Engineer: Which part of the target does this binder cover? The target is ThiS, the thiamine biosynthesis protein from Nocardiopsis, a small sulfur carrier, and the binder is a nanobody.

Analyst: It covers one continuous patch: the end of a strand, the loop after it, and the exposed face of a helix, with a further loop residue nearby. The patch mixes exposed backbone, acidic side chains and a few small or greasy spots. Every structure and every ranking we discuss is a computer prediction, and only experiments could confirm them.

Engineer: Here are the two chains, numbered sequentially from the first residue shown, not by an antibody scheme.

Target, ThiS: MRVTVHLPGLLRADAGGAAHIPVEVSDGTGLGGVLDELTTRHPGLDRRIRDEQGRLRRYVNVFVNGDECRAIGGLAATVPEGADVRLLPSVAGG

Starting nanobody: QVQLVESGGGLVQVGGSLRLSCVVSGSISGFGLMGWYRQAPGKRREMVADISYSGYTDYAGSVKGRFTISRDNAKKTSYLQMNNVKPEDTGVYYCRLRYGGVYWGQGTQVTVSS

Predicted structure:
Amino acid sequence: MRVTVHLPGLLRADAGGAAHIPVEVSDGTGLGGVLDELTTRHPGLDRRIRDEQGRLRRYVNVFVNGDECRAIGGLAATVPEGADVRLLPSVAGG
Amino acid sequence: QVQLVESGGGLVQVGGSLRLSCVVSGSISGFGLMGWYRQAPGKRREMVADISYSGYTDYAGSVKGRFTISRDNAKKTSYLQMNNVKPEDTGVYYCRLRYGGVYWGQGTQVTVSS
Repeated sequence: MRVTVHLPGLLRADAGGAAHIPVEVSDGTGLGGVLDELTTRHPGLDRRIRDEQGRLRRYVNVFVNGDECRAIGGLAATVPEGADVRLLPSVAGG
Repeated sequence: QVQLVESGGGLVQVGGSLRLSCVVSGSISGFGLMGWYRQAPGKRREMVADISYSGYTDYAGSVKGRFTISRDNAKKTSYLQMNNVKPEDTGVYYCRLRYGGVYWGQGTQVTVSS
């Protein structure tokens, strides 16, 4: 299945300047698998997005078709075919 | 039940080559990130190579240019081609799958002899 990841300006340098990244994963892949595909392609993004235990950093917000992922299962959140996955990190210290 | 089965480990001379294989079997609904990790005696298990579902790769700096990871999604298999091996490559090599959860193989020994 295909999804599109949308990067905020602060993360684009770690993805070669890309604002929108198409990602191909197997059917039934959750948000964690989408991020695995993304961060294997762009390794510099992983430490910006997830901690050493593979959890989303507290100041990183991820939306799946407009739903904030922590409200719908976090990294286990269902990602439908053709979804828009938006990353919005906080730049404020908190 | 998901199982990862490594093969291809063994003894190899310095500067030689070895090819590791990992086959995923069992009932999983899809397929995700595959990788190879290794652990030498007295050291932490470390990443060697990852390959994403669509084929993007990432390598540890110590193996870049010498090792190549590949995959065959139809066979649910990953491969690690180890070229120009060095004594520091000695260790137990583990196959890893991330799909929903994390799955590990039992490991295969690679020993580089001088």

Analyst: On the target, the strand end is E24 and V25, the loop is S26 to T29, and the helix supplies D36, E37, T40, R41 and P43. R50 is the further loop residue. In the starting model, the binder's CDR2 does most of the work on the helix. The side chains of S52 and S54 both hydrogen-bond to the target's E37, and Y53 lays its ring over E24, V25 and S26. CDR1 adds L33 against D36 and T40, while CDR3 adds R98, in a salt bridge with D36, and Y99, which reaches the 26-29 loop.

Engineer: Start with a double mutant, L33H with S52T. One edit swaps a greasy CDR1 side chain for a polar ring, and the other adds a methyl group to a CDR2 serine. What happens?

Analyst: It is predicted to be strongly deleterious, so the starting design stays the current lead. L33 packs on the target's D36 and T40, and S52 hydrogen-bonds to E37 while touching T40. The mutant has no reliably predicted binding mode, so no new contacts can be read. Losing the greasy contact of L33 may contribute, but the two edits can't be separated here.

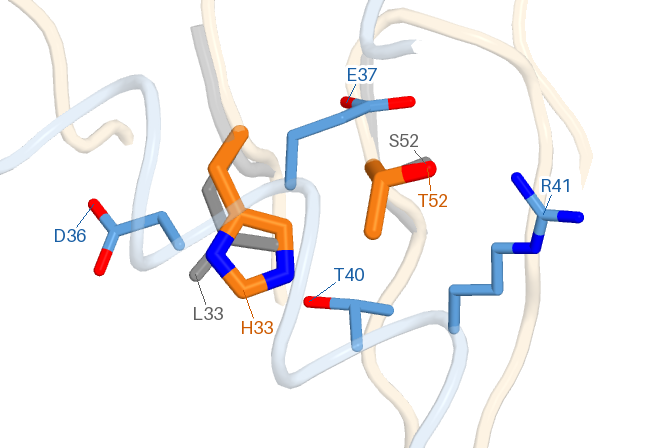
Close-up of L33H and S52T laid onto the earlier pose, with the old side chains gray, the new ones orange and the target's D36, E37, T40 and R41 blue. Here and below, any dashes link polar atoms that lie close in one sampled model; only those that persist from model to model count as bonds in the text.

Engineer: Next, Y53T with S54H, neighbours in CDR2. The aromatic ring goes from 53 and a larger one appears at 54.

Analyst: This mutant ranks far worse, and the lead is unchanged. Y53 covers the target's E24, V25 and S26 with its ring, and its backbone hydrogen-bonds to E37. S54 bonds to E37 through both backbone and side chain. With the edits, the model can't place the binder with confidence. A likely factor is that threonine is too small to replace the tyrosine's cover, though S54H may matter as much.

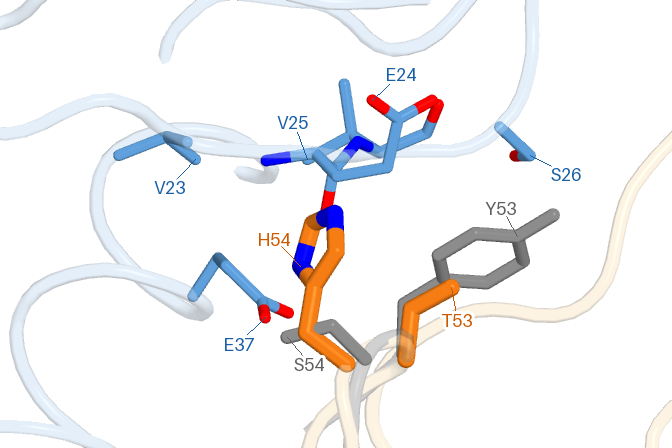
Close-up of Y53T and S54H laid onto the earlier pose, with the target's V23, E24, V25, S26 and E37.

Engineer: What about S52Y with R98S? That puts a big ring in CDR2 and takes the positive charge out of CDR3.

Analyst: It is predicted to bind much more weakly, so neither edit is carried forward. S52 sits close to the target's E37 and T40, where a tyrosine needs far more room. R98 pairs its positive charge with D36, which serine can't do. Either loss could plausibly hurt, and with the predicted pose now uncertain, the model doesn't say which dominates.

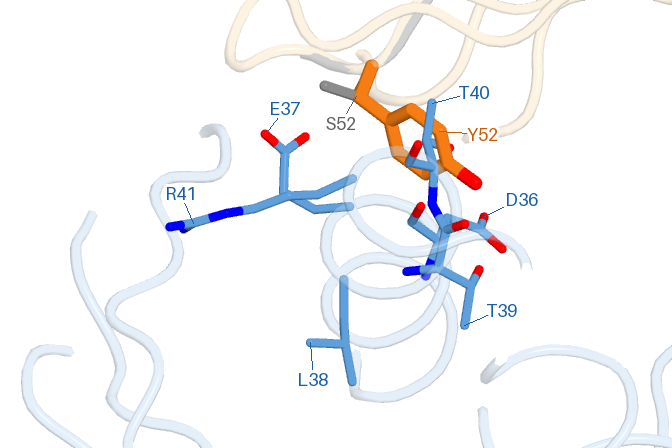
Close-up of S52Y laid onto the earlier pose, with the target's D36, E37, L38, T39, T40 and R41.

Engineer: R98S again, now paired with Y56S instead.

Analyst: Again strongly deleterious, and the starting design remains the lead. Y56 packs on the target's T40 and R41 and hydrogen-bonds to R41, while R98 holds the salt bridge with D36. Serine is much smaller than tyrosine and carries no charge to replace arginine's, so both anchors are probably weakened. No trustworthy arrangement of the mutant emerges to show more than that.

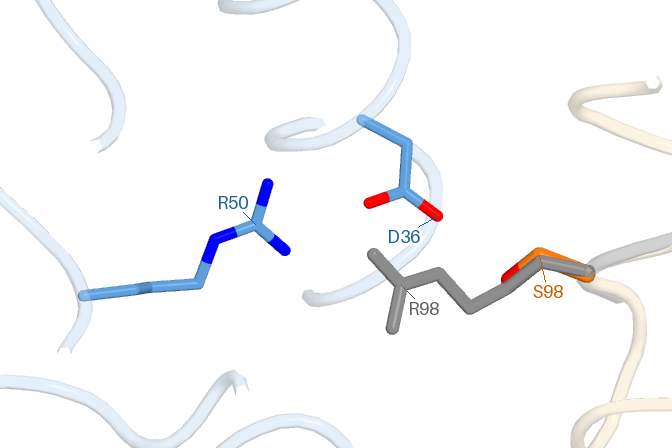
Close-up of R98S laid onto the earlier pose, with the target's D36 and R50.

Engineer: Now a single edit, D58N, at the end of CDR2. The shape barely changes, but the negative charge disappears.

Analyst: This one is predicted to be beneficial, and D58N becomes part of the current lead. D58 only rests against the target's P43. N58 instead uses its side chain to hydrogen-bond to the backbone of T40. The gain probably comes from that new polar contact, perhaps helped by removing a negative charge from a surface that already carries acids. Since the edit is alone, the credit is its own.

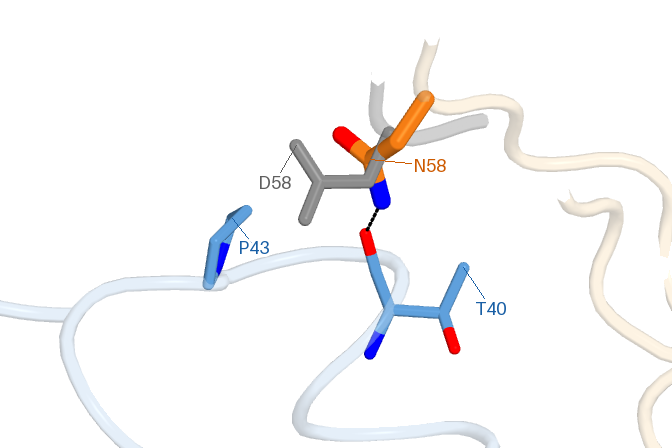
Close-up of D58N, with the target's T40 and P43.

Engineer: Then try N58T with Y99L on that lead.

Analyst: The double mutant ranks far worse and is dropped. In the lead, N58 bonds to the backbone of the target's T40, and Y99 bonds to the backbone of G28 and packs on T29. T58 has only a marginal contact with T40, and L99 has no lasting partner. S52, which isn't edited, also loses its packing on E37. Leucine can't make a side-chain hydrogen bond as tyrosine can, which probably costs grip on the loop, but the share owed to each edit is unknown.

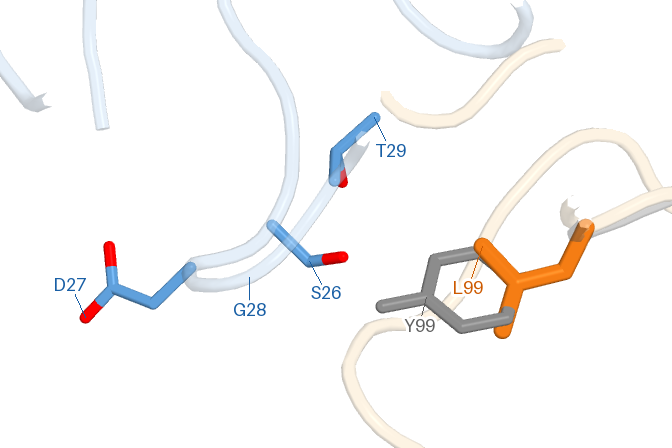
Close-up of Y99L, with the target's S26, D27, G28 and T29.

Engineer: S52L, on its own this time. It's greasy, and only moderately larger than serine.

Analyst: It is predicted to be strongly deleterious, so S52 stays. The serine hydrogen-bonds to the target's E37 and fits against E37 and T40. Leucine has no group to make that bond, and it sets a greasy side chain beside an acid, which is the likeliest reason the model loses its confident pose. Here a single edit is enough to do the damage.

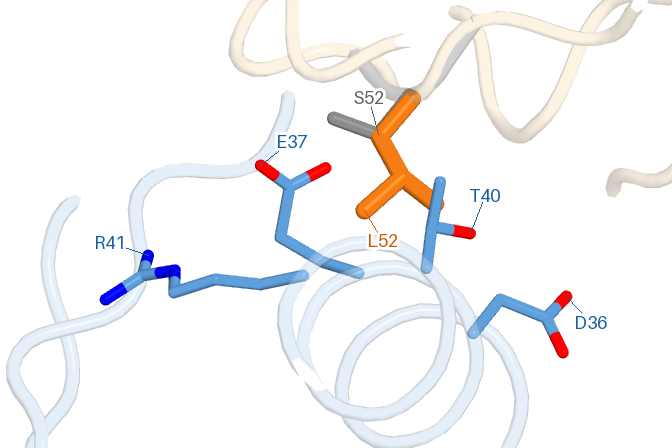
Close-up of S52L laid onto the earlier pose, with the target's D36, E37, T40 and R41.

Engineer: And S54L with R98F? Both replace polar side chains with greasy ones.

Analyst: Much weaker binding is predicted, and the lead stands. S54 gives the target's E37 a side-chain hydrogen bond as well as a backbone one, and R98 makes the salt bridge with D36, despite sitting near the like-charged R50. Neither leucine nor phenylalanine can supply those polar interactions. That is a reasonable explanation for the pair, but not a verdict on either edit alone, and the mutant's placement is too uncertain to inspect.

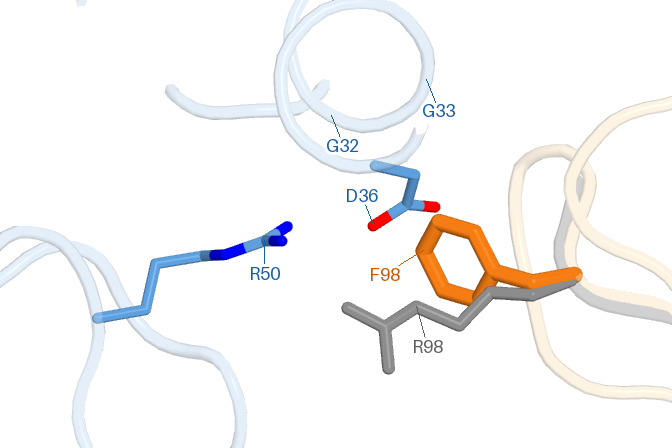
Close-up of R98F laid onto the earlier pose, with the target's G32, G33, D36 and R50.

Engineer: S54K with Y56W. The lysine could be drawn to E37, and the tryptophan offers a broader ring.

Analyst: It ranks far worse, so both edits are discarded. S54 is a small residue bonded to the target's E37, and Y56 packs on T40 and R41 with a hydrogen bond to R41. Opposite charge alone evidently doesn't rescue the lysine in this pairing; its length may simply not suit a place held by a serine. The model offers no dependable pose, and the contribution of Y56W stays open.

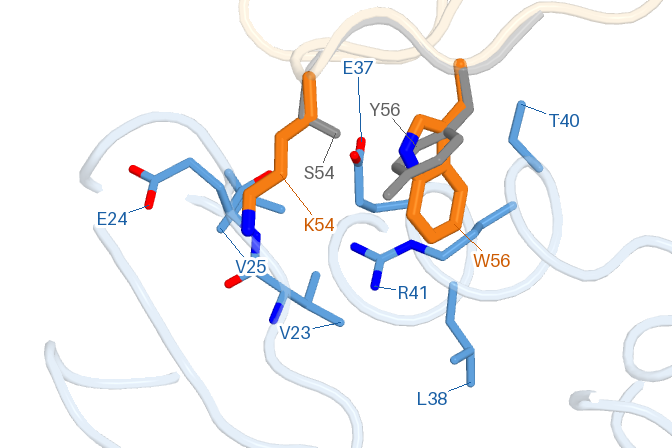
Close-up of S54K and Y56W laid onto the earlier pose, with the target's V23, E24, V25, E37, L38, T40 and R41.

Engineer: Over to CDR1: S29N with F31L.

Analyst: This mutant is predicted to bind more tightly, and both edits join the current lead. The contacts explain little of it. N29 lies at the fringe of the target's S26 and D27, where S29 only grazed D27. L31 keeps the backbone hydrogen bond to S26 that F31 made, so that bond doesn't depend on the phenyl ring. Y99 even loses its packing on T29. The gain belongs to the pair, with no clear cause.

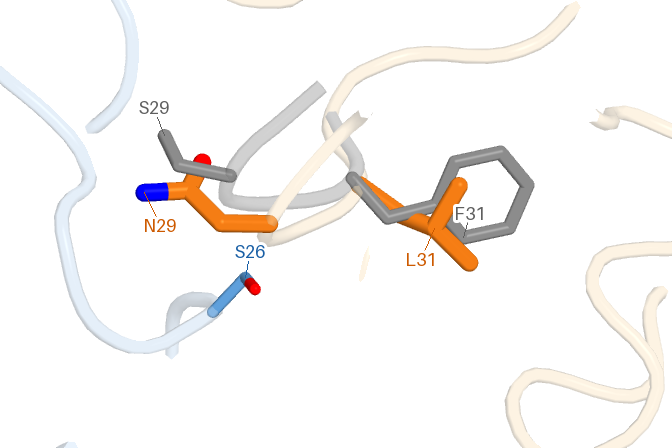
Close-up of S29N and F31L, with the target's S26.

Engineer: Y53G with Y99F. One edit removes a whole side chain, the other just a hydroxyl.

Analyst: Strongly deleterious, by prediction, and the lead doesn't change. Y53 covers the target's E24, V25 and S26, and glycine has no side chain to do so. Y99 now relies on a side-chain hydrogen bond to the backbone of D27, which phenylalanine can't form. Both losses are plausible causes, and no firm pose is left to weigh them.

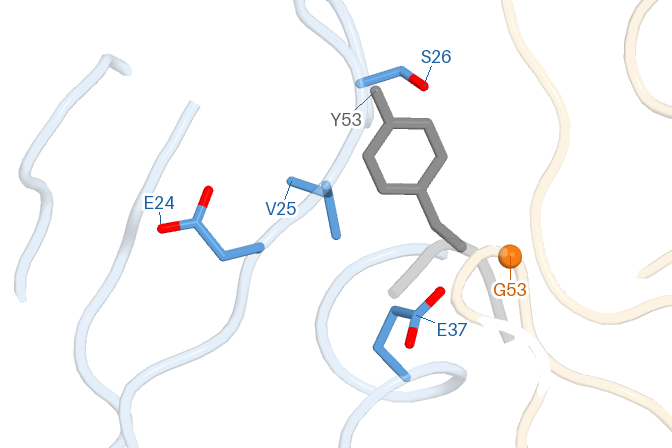
Close-up of Y53G, with the target's E24, V25, S26 and E37.

Engineer: S52R, alone. Would a positive charge beside E37 help?

Analyst: No, it ranks far worse, and S52 is kept. The serine both bonds to the target's E37 and nestles against E37 and T40. Arginine could in principle attract the acid, but it is much longer, and its bulk is the likelier problem. The predicted complex is no longer well defined.

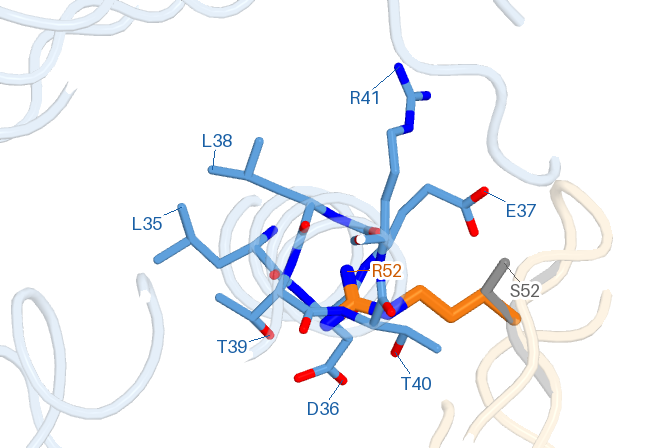
Close-up of S52R laid onto the earlier pose, with the target's L35, D36, E37, L38, T39, T40 and R41.

Engineer: Then two tryptophans together, Y56W and Y99W.

Analyst: That is predicted to be beneficial, and both tryptophans enter the current lead. W56 keeps the packing on the target's T40 and R41 but gives up the hydrogen bond to R41. W99 gives up its bond to the backbone of D27 and instead packs over S26, G28 and T29. The larger aromatic surface on the loop probably outweighs the lost polar contacts, although the pair doesn't show how the gain divides.

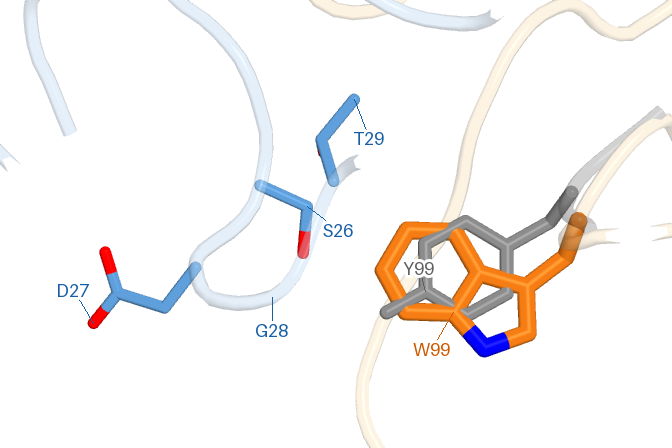
Close-up of Y99W, with the target's S26, D27, G28 and T29.

Engineer: Now S54L with W56Y, which puts the tyrosine back at 56.

Analyst: The mutant ranks far worse, so S54 and W56 remain. S54 holds the target's E37 with backbone and side-chain bonds, and leucine can't make the second. W56 packs on T40 and R41. Since earlier leads carried Y56, suspicion falls more on S54L, but that is an inference, and the model gives no confident pose to check it.

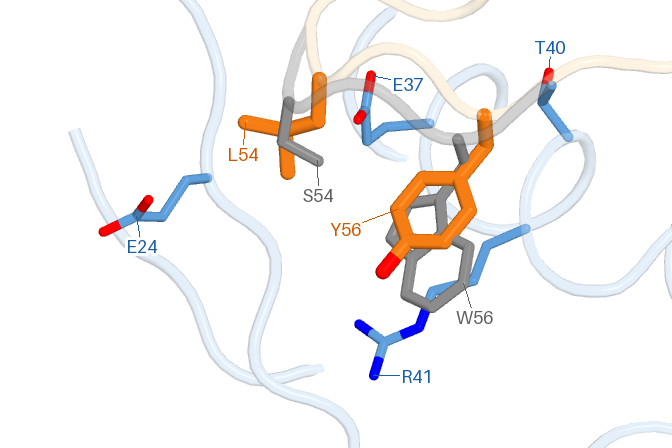
Close-up of S54L and W56Y, with the target's E24, E37, T40 and R41.

Engineer: W99S, by itself?

Analyst: It ranks worse, a plain loss and not a large one, and W99 is retained. The tryptophan packs on the target's S26, G28 and T29, while S99 settles against nothing in particular. Serine is probably too small to cover the loop. This supports a large side chain at 99, though it doesn't compare tryptophan with tyrosine directly.

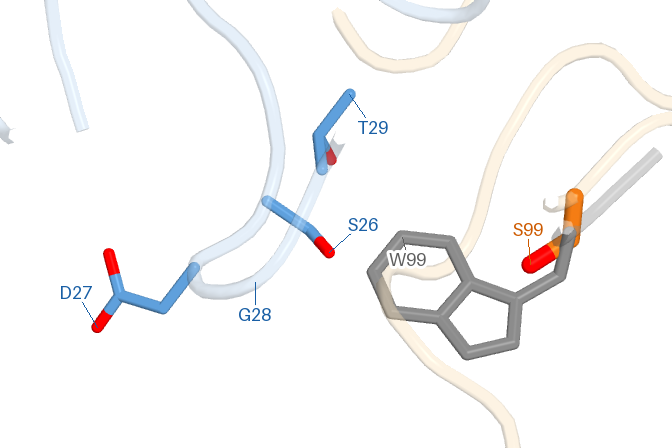
Close-up of W99S, with the target's S26, D27, G28 and T29.

Engineer: And Y53S, also by itself?

Analyst: It is predicted to be strongly deleterious, and Y53 stays in the lead. Its ring packs on the target's E24, V25 and S26, and its backbone bonds to E37. Serine keeps a hydroxyl but loses the ring, so the missing aromatic cover is the probable cause. The prediction no longer settles on a pose.

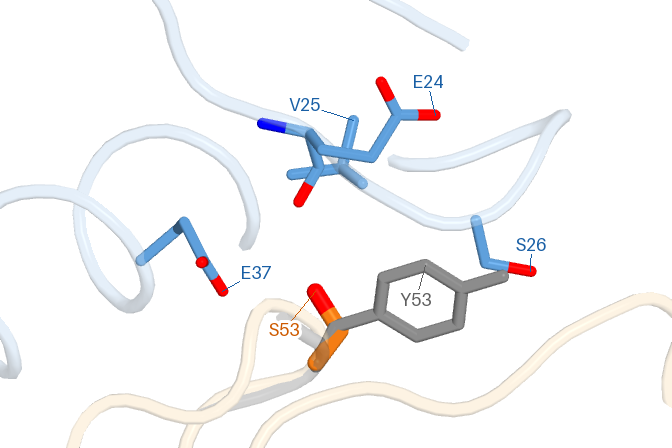
Close-up of Y53S laid onto the earlier pose, with the target's E24, V25, S26 and E37.

Engineer: So which design comes out on top overall?

Analyst: The one carrying S29N, F31L, Y56W, D58N and Y99W. It ranks far better than the starting design, and its interface is predicted with confidence.

Best design: QVQLVESGGGLVQVGGSLRLSCVVSGSINGLGLMGWYRQAPGKRREMVADISYSGWTNYAGSVKGRFTISRDNAKKTSYLQMNNVKPEDTGVYYCRLRWGGVYWGQGTQVTVSS

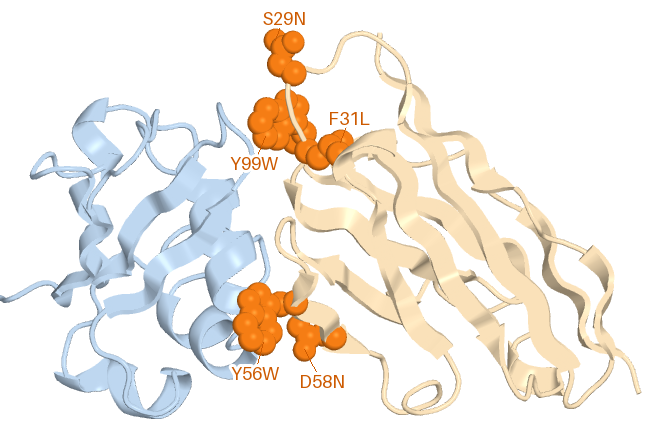
The whole final complex, with the target pale blue, the binder pale orange and the side chains that differ from the start shown as orange spheres.

Engineer: What does this target want from a binder, then?

Analyst: The predictions favor a CDR2 that fits the helix closely. At 52 they want a small residue that can bond to the target's E37: leucine and arginine each fail alone, and threonine and tyrosine fail in pairs. Serine also looks best at 54, where histidine, lysine and leucine all lose, though always alongside another edit. Position 53 needs a broad aromatic ring over E24, V25 and S26; serine fails there alone, and threonine and glycine fail in company.

At 56, an aromatic ring against T40 and R41 suits the models, with tryptophan and tyrosine both found in leads. At 58, asparagine beats aspartate outright by reaching the backbone of T40, while threonine does poorly in a pair.

In CDR3, the favored 98 is a positive charge facing D36, since serine and phenylalanine lose in every pairing tried. Position 99 wants a large aromatic on the 26-29 loop, and serine there is clearly worse. In CDR1, L33 gives a greasy contact with D36 and T40, tested only once and in a pair, while N29 and L31 help together for reasons the contacts don't reveal.

What to avoid, on these predictions, is bulk at 52, lost aromatic cover at 53 and 99, and the loss of polar partners for E37 and D36.